# Designing a minibinder against FlhC

The target is FlhC, a flagellar transcriptional regulator from Pseudoduganella rivuli.

Target sequence: MAMSIGYVERHIRALILAKQCVEFGARVRTISFITGMSHADLNELFYAGEFRRRRGRAPDATDWLHRRANIIVRAEASVFASVFEKIFKAGFDPAETMVGAYRIYTGLCAQSPRISFDRAFDLACHLKGWWAHKQPSFALYPCPACNSLYVAALGDQTTGRIGCIFCNLVSRYEREKRLQNVFQVDGTPPD

The site is largely helical, with adjoining loops and a short stretch of strand. The binder has 63 residues in three helices.

Starting binder: DIIEEIKEAVKKFAKSRGIDVSNIDEKFDKFISKMPSHFSKDIKEVGLTPKQIFVLKLIFKNQ

The predicted pose of the binder on its target:
Amino acid sequence: MAMSIGYVERHIRALILAKQCVEFGARVRTISFITGMSHADLNELFYAGEFRRRRGRAPDATDWLHRRANIIVRAEASVFASVFEKIFKAGFDPAETMVGAYRIYTGLCAQSPRISFDRAFDLACHLKGWWAHKQPSFALYPCPACNSLYVAALGDQTTGRIGCIFCNLVSRYEREKRLQNVFQVDGTPPD
Amino acid sequence: DIIEEIKEAVKKFAKSRGIDVSNIDEKFDKFISKMPSHFSKDIKEVGLTPKQIFVLKLIFKNQ
Repeated sequence: MAMSIGYVERHIRALILAKQCVEFGARVRTISFITGMSHADLNELFYAGEFRRRRGRAPDATDWLHRRANIIVRAEASVFASVFEKIFKAGFDPAETMVGAYRIYTGLCAQSPRISFDRAFDLACHLKGWWAHKQPSFALYPCPACNSLYVAALGDQTTGRIGCIFCNLVSRYEREKRLQNVFQVDGTPPD
Repeated sequence: DIIEEIKEAVKKFAKSRGIDVSNIDEKFDKFISKMPSHFSKDIKEVGLTPKQIFVLKLIFKNQ
């Protein structure tokens, strides 16, 4: 027996969240962590009952978001984490926070995000020690130079007068006309 | 509209199981209105610094 009438009524919220995760291309295991729904129910409801195998390993932020990772990826991750933290502190639960933060993040990226939902979920796990991880291993830090929030592994925070990734990107823009021409950003960079 | 597609899928599933859907639209809209995505403008403005916003414009201006 796959579903009962009472199950749907009690779980409308979980179903709405799960469907959004499906539209984001999330792994079934990711959706199960976020919503509490079983793999069997998710496959029946959203994948025509077909069991889906996941290719490759699940993302791990220690691999894709290390201090030498692509600076644009690190900037986008920091933006996602900033939005995630703001929503969570506004009183939304973990599942609502994850789905809502990713939706806002993709909108900020003109629907062309570099970070997949599964990678963003993995980062959230590392920030909070929720779901797939038992303890926090990354944190969101204020830049000592500009106060912008950036993500780094615990202990890797910028100290003194060294700027963050956002400071670095602004400095590069100001010094390189090629980057300015490629991006065609209007206006003067904020301090 | 992705939101309407989700609503119709939930209704179709509920009807296929014989579940009364008479108020499901209202329940759906209530849950959607509570989602963080309905804060998008305010949250974006409060959660990001001007420098972060400028960097996003730099990255995505050509899109």

All structures and outcomes here are computed, and none has been measured. Each candidate is built from, and compared with, the best design so far.

## Candidate 1

What does K34R+P36E, in binder helix 2, do?

Result: The ranking is essentially unchanged, so neither change is kept. Binder P36 packs against target I87, F92, E96 and G100, whereas neither E36 nor R34 finds a steady partner. Gains elsewhere, including a salt bridge from binder E5 to target K19, may offset that loss.

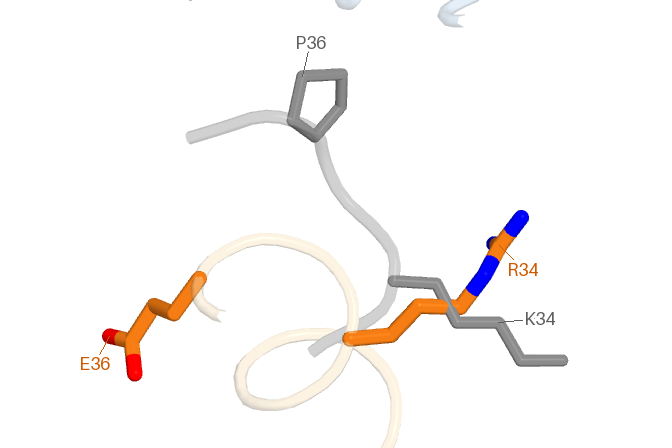
K34R+P36E, with old side chains gray, new ones orange and no target residue (otherwise blue) near enough to draw. Only one of the repeated predictions is pictured each time, with dashes for its possible hydrogen bonds; only those that persist from model to model count as bonds in the text.

## Candidate 2

How does I32Y+P36E, also in helix 2, compare?

Result: It outperforms the starting design in silico, and both changes carry forward. Binder Y32 packs on target I16, which I32 only grazes, and E36 now forms a salt bridge with target R103. Added nonpolar contact and charge pairing could both contribute.

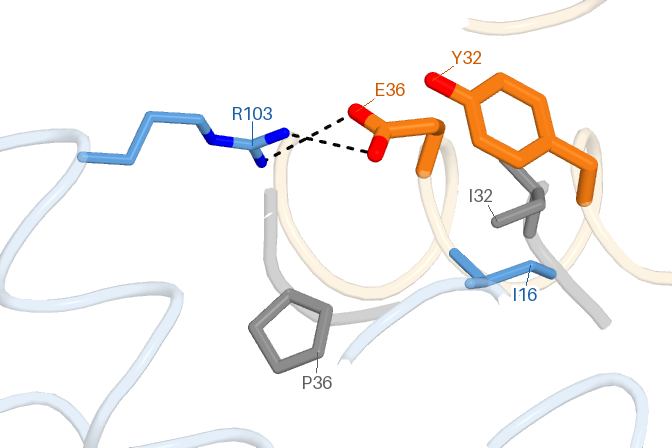
I32Y+P36E with target I16 and R103.

## Candidate 3

What follows from E45Y+L56F, in a loop and helix 3?

Result: The candidate ranks lower and is dropped. Binder Y45 reaches target L108, while F56 adds target E76, Y105 and C109 to leucine's partners, V79 and L108. However, helix 2 loses packing on target I16, I87 and F92, so the added bulk may disturb the wider fit.

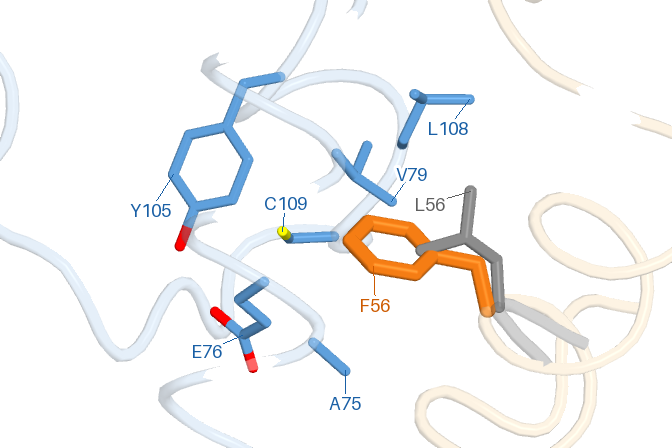
L56F with target E76, V79, Y105, L108 and C109.

## Candidate 4

How does K27N+L58E, in helices 2 and 3, fare?

Result: The calculation disfavors it. Binder N27 picks up target I12, but E58 loses leucine's packing on target Y173, and the pose shifts. A carboxylate is probably a poor replacement beside that aromatic ring, although the change is not tested alone.

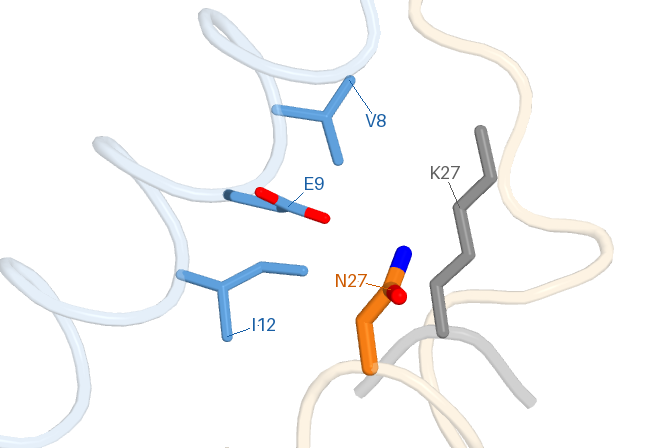
K27N with target V8, E9 and I12.

## Candidate 5

What is the effect of I6T+V10S in helix 1?

Result: This pair underperforms in silico. Binder T6 keeps target I16 and trades K19 for L15, while S10 loses most of valine's contact with target L15. Smaller, polar side chains likely cover this nonpolar patch less well.

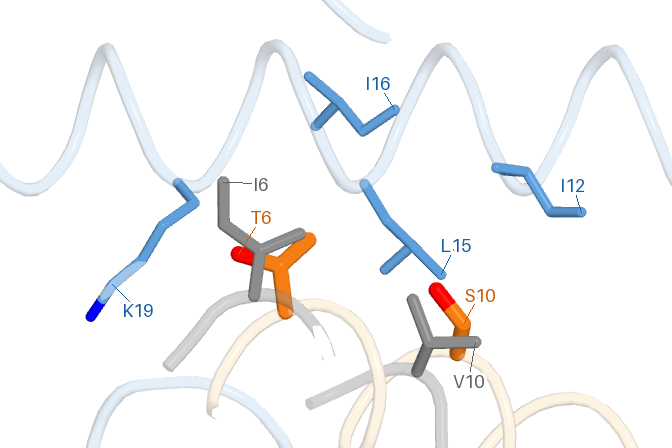
I6T+V10S with target I12, L15, I16 and K19.

## Candidate 6

What about D42V alone, in helix 2?

Result: It ranks higher and joins the best design so far. Both aspartate and valine pack on target F92, so the partner stays the same. The likely advantage is chemical: valine can sit against an aromatic ring without the cost of stripping water from a charge.

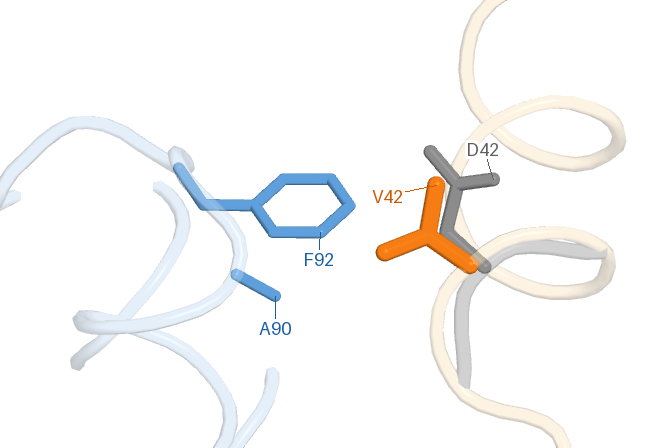
D42V with target A90 and F92.

## Candidate 7

How does the calculation treat I2E, at the start of helix 1?

Result: It is strongly disfavored. Binder I2 packs along target K19 and E23, whose side chains have nonpolar stems, while E2 only brushes target Q20 and E23. Lost packing, perhaps with repulsion between the glutamates, would explain the drop.

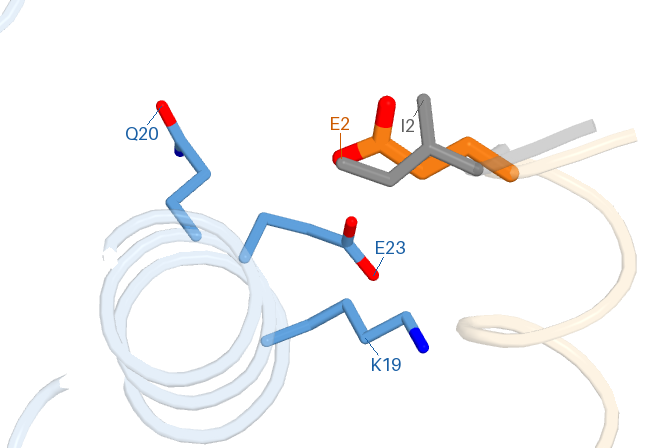
I2E with target K19, Q20 and E23.

## Candidate 8

What happens with F39A in helix 2?

Result: The candidate ranks far lower. Binder F39 rests against target I87, F92, G100 and I104, and alanine holds none of these contacts. The salt bridge between binder E36 and target R103 also disappears, suggesting that the ring anchors its neighborhood.

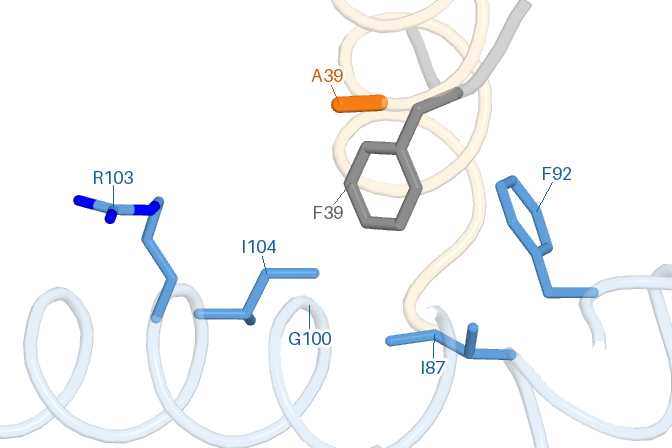
F39A with target I87, F92, G100, R103 and I104.

## Candidate 9

How does F39V+L56V, in helices 2 and 3, rank?

Result: It underperforms by a wide margin in silico. Binder V39 merely skims target F92 and R103, and V56 keeps target L108 but loses V79. Given F39A, the missing ring could account for much of this, though L56V may contribute.

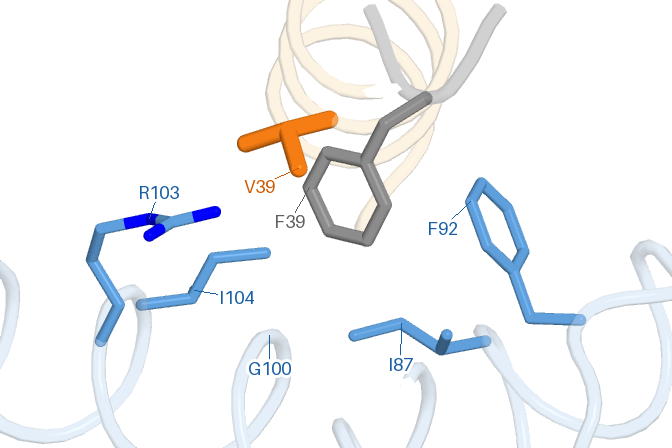
F39V with target I87, F92, G100, R103 and I104.

## Candidate 10

What comes of F31V+N62G, in helix 2 and the C-terminal tail?

Result: The calculation favors it, and both changes are kept. Binder V31 retains phenylalanine's packing on target E9, I12 and R13 but gives up I5. Position 62 has no steady partner before or after. Elsewhere, binder M35 gains target L17 and binder A9 gains target L45. The smaller residue may let the helices settle better, but neither change can be credited alone.

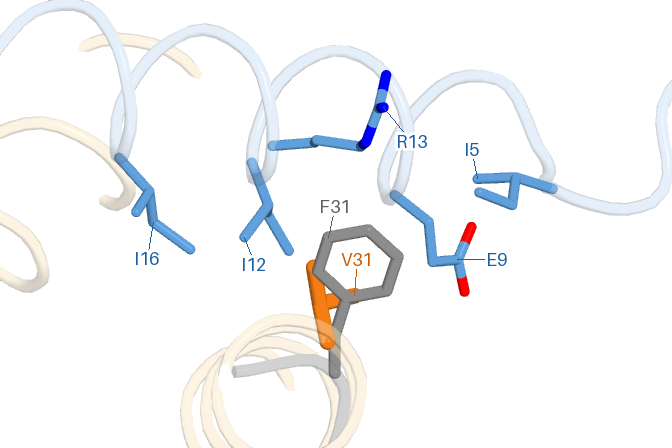
F31V with target I5, E9, I12, R13 and I16.

## Candidate 11

Where does I24F+F54Y, in helices 2 and 3, land?

Result: It ranks below the best design so far. Binder F24 packs on target I12, which isoleucine scarcely reaches. Binder Y54 keeps target V170 and hydrogen-bonds to E174, but loses phenylalanine's packing on target Y173, V185, P189 and P190. The new bond may not repay that loss.

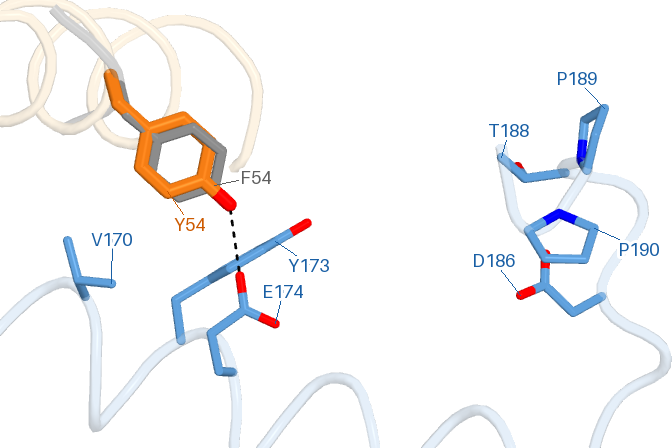
F54Y with target V170, Y173, E174, P189 and P190.

## Candidate 12

What does F13Y+I24F, in helices 1 and 2, do?

Result: It underperforms in silico. Binder Y13 hydrogen-bonds to target D41 and keeps L45, but leaves H11 and L15 behind. Binder F24 again meets target I12. Both candidates containing I24F lose binder K12's contacts with target E44, so the shared change may be as responsible as either tyrosine.

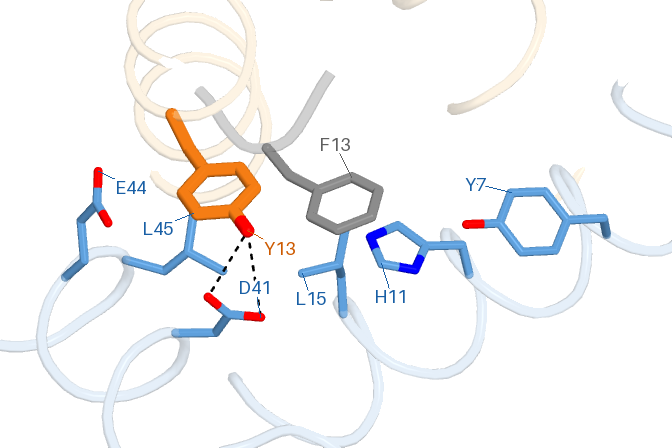
F13Y with target H11, L15, D41, E44 and L45.

## Candidate 13

How does F28S+Q63E, in helix 2 and the tail, compare?

Result: It ranks about level and is not adopted. Binder S28 gives up the ring's packing on target I12 and I16, while position 63 remains only lightly in touch with target A110. Binder V31 gains target I16, which may compensate.

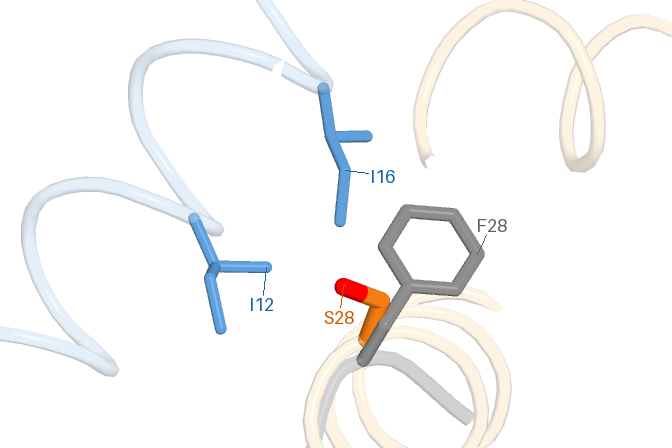
F28S with target I12 and I16.

## Candidate 14

What is the effect of K30R in helix 2?

Result: The calculation shows no clear preference, so lysine stays. Binder K30 has no steady partner, whereas R30 forms a salt bridge with target E9. Such a pairing may gain little if water competes for both charges.

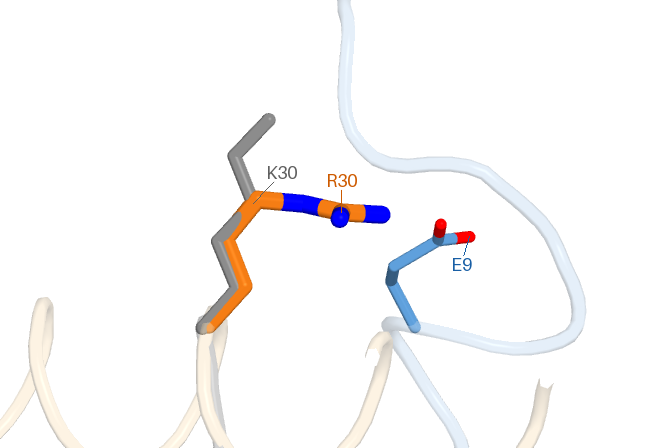
K30R with target E9.

## Candidate 15

What happens with F28L+Y32E, both in helix 2?

Result: The pair is heavily disfavored. Binder L28 and E32 retain only glancing contact with target I12 and I16, respectively, and binder E36 loses its salt bridge to target R103. Since the F28S candidate holds level, suspicion falls on Y32E, or on removing both rings from target I16 together.

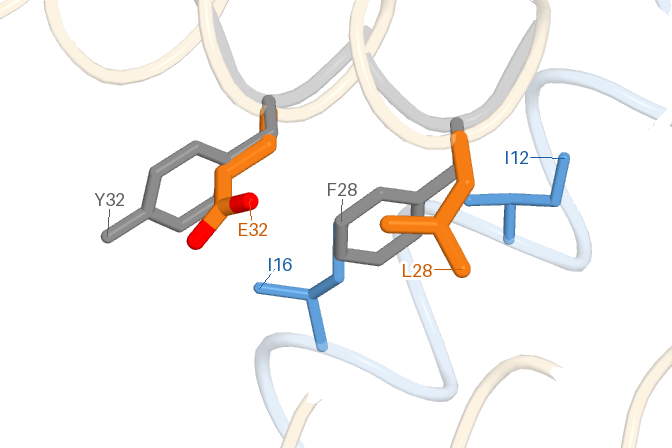
F28L+Y32E with target I12 and I16.

## Candidate 16

How does S16K, in helix 1, fare?

Result: The ranking barely moves, and serine stays. Binder K16 forms salt bridges with target D41 and E44, where serine has no steady contact. Meanwhile, binder K12 and F13 lose packing on target E44 and L45, respectively, possibly canceling the gain.

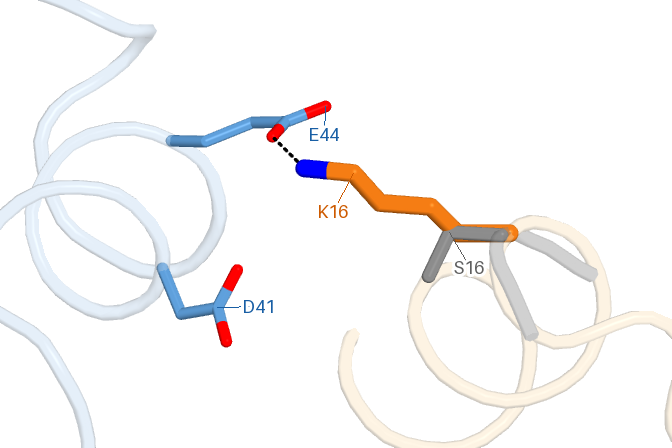
S16K with target D41 and E44.

## What the predictions favor

The best design overall is candidate 10, carrying F31V+I32Y+P36E+D42V+N62G. It ranks far above the start, with a confidently predicted interface.

Final binder: DIIEEIKEAVKKFAKSRGIDVSNIDEKFDKVYSKMESHFSKVIKEVGLTPKQIFVLKLIFKGQ

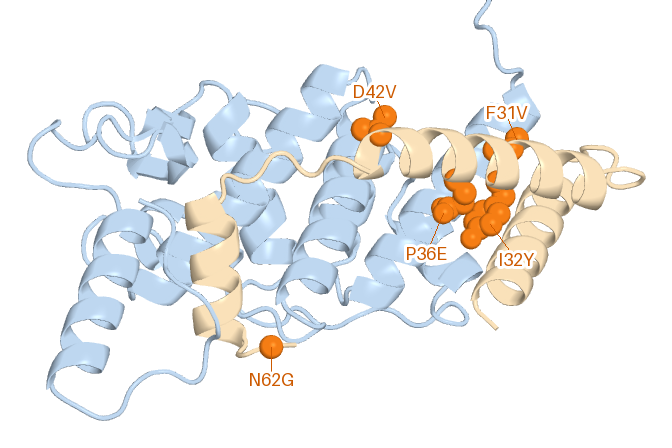
The final complex, with the target pale blue, the binder pale orange and side chains that differ from the start as orange spheres.

The predictions favor well-fitted nonpolar packing. The clearest evidence, from single changes, supports binder F39 against target I87, F92 and I104, binder V42 beside target F92, and binder I2 along target K19 and E23.

Paired changes suggest keeping nonpolar binder I6, V10 and F13 around target L15, I16 and L45, with compact V31 near target I12 and aromatic Y32 over target I16. In helix 3, they support binder F54 and L58 near target Y173, and medium-sized L56 on target V79 and L108. Binder T49 and Q52 provide hydrogen bonds to target S148 and S82, respectively, but are never varied.

Binder E36 pairs with target R103, yet extra salt bridges from binder positions 16 and 30 bring no predicted gain. The calculations argue against shrinking binder F39, placing glutamate where a nonpolar side chain packs, or adding bulk or hydrogen bonds at the expense of existing packing.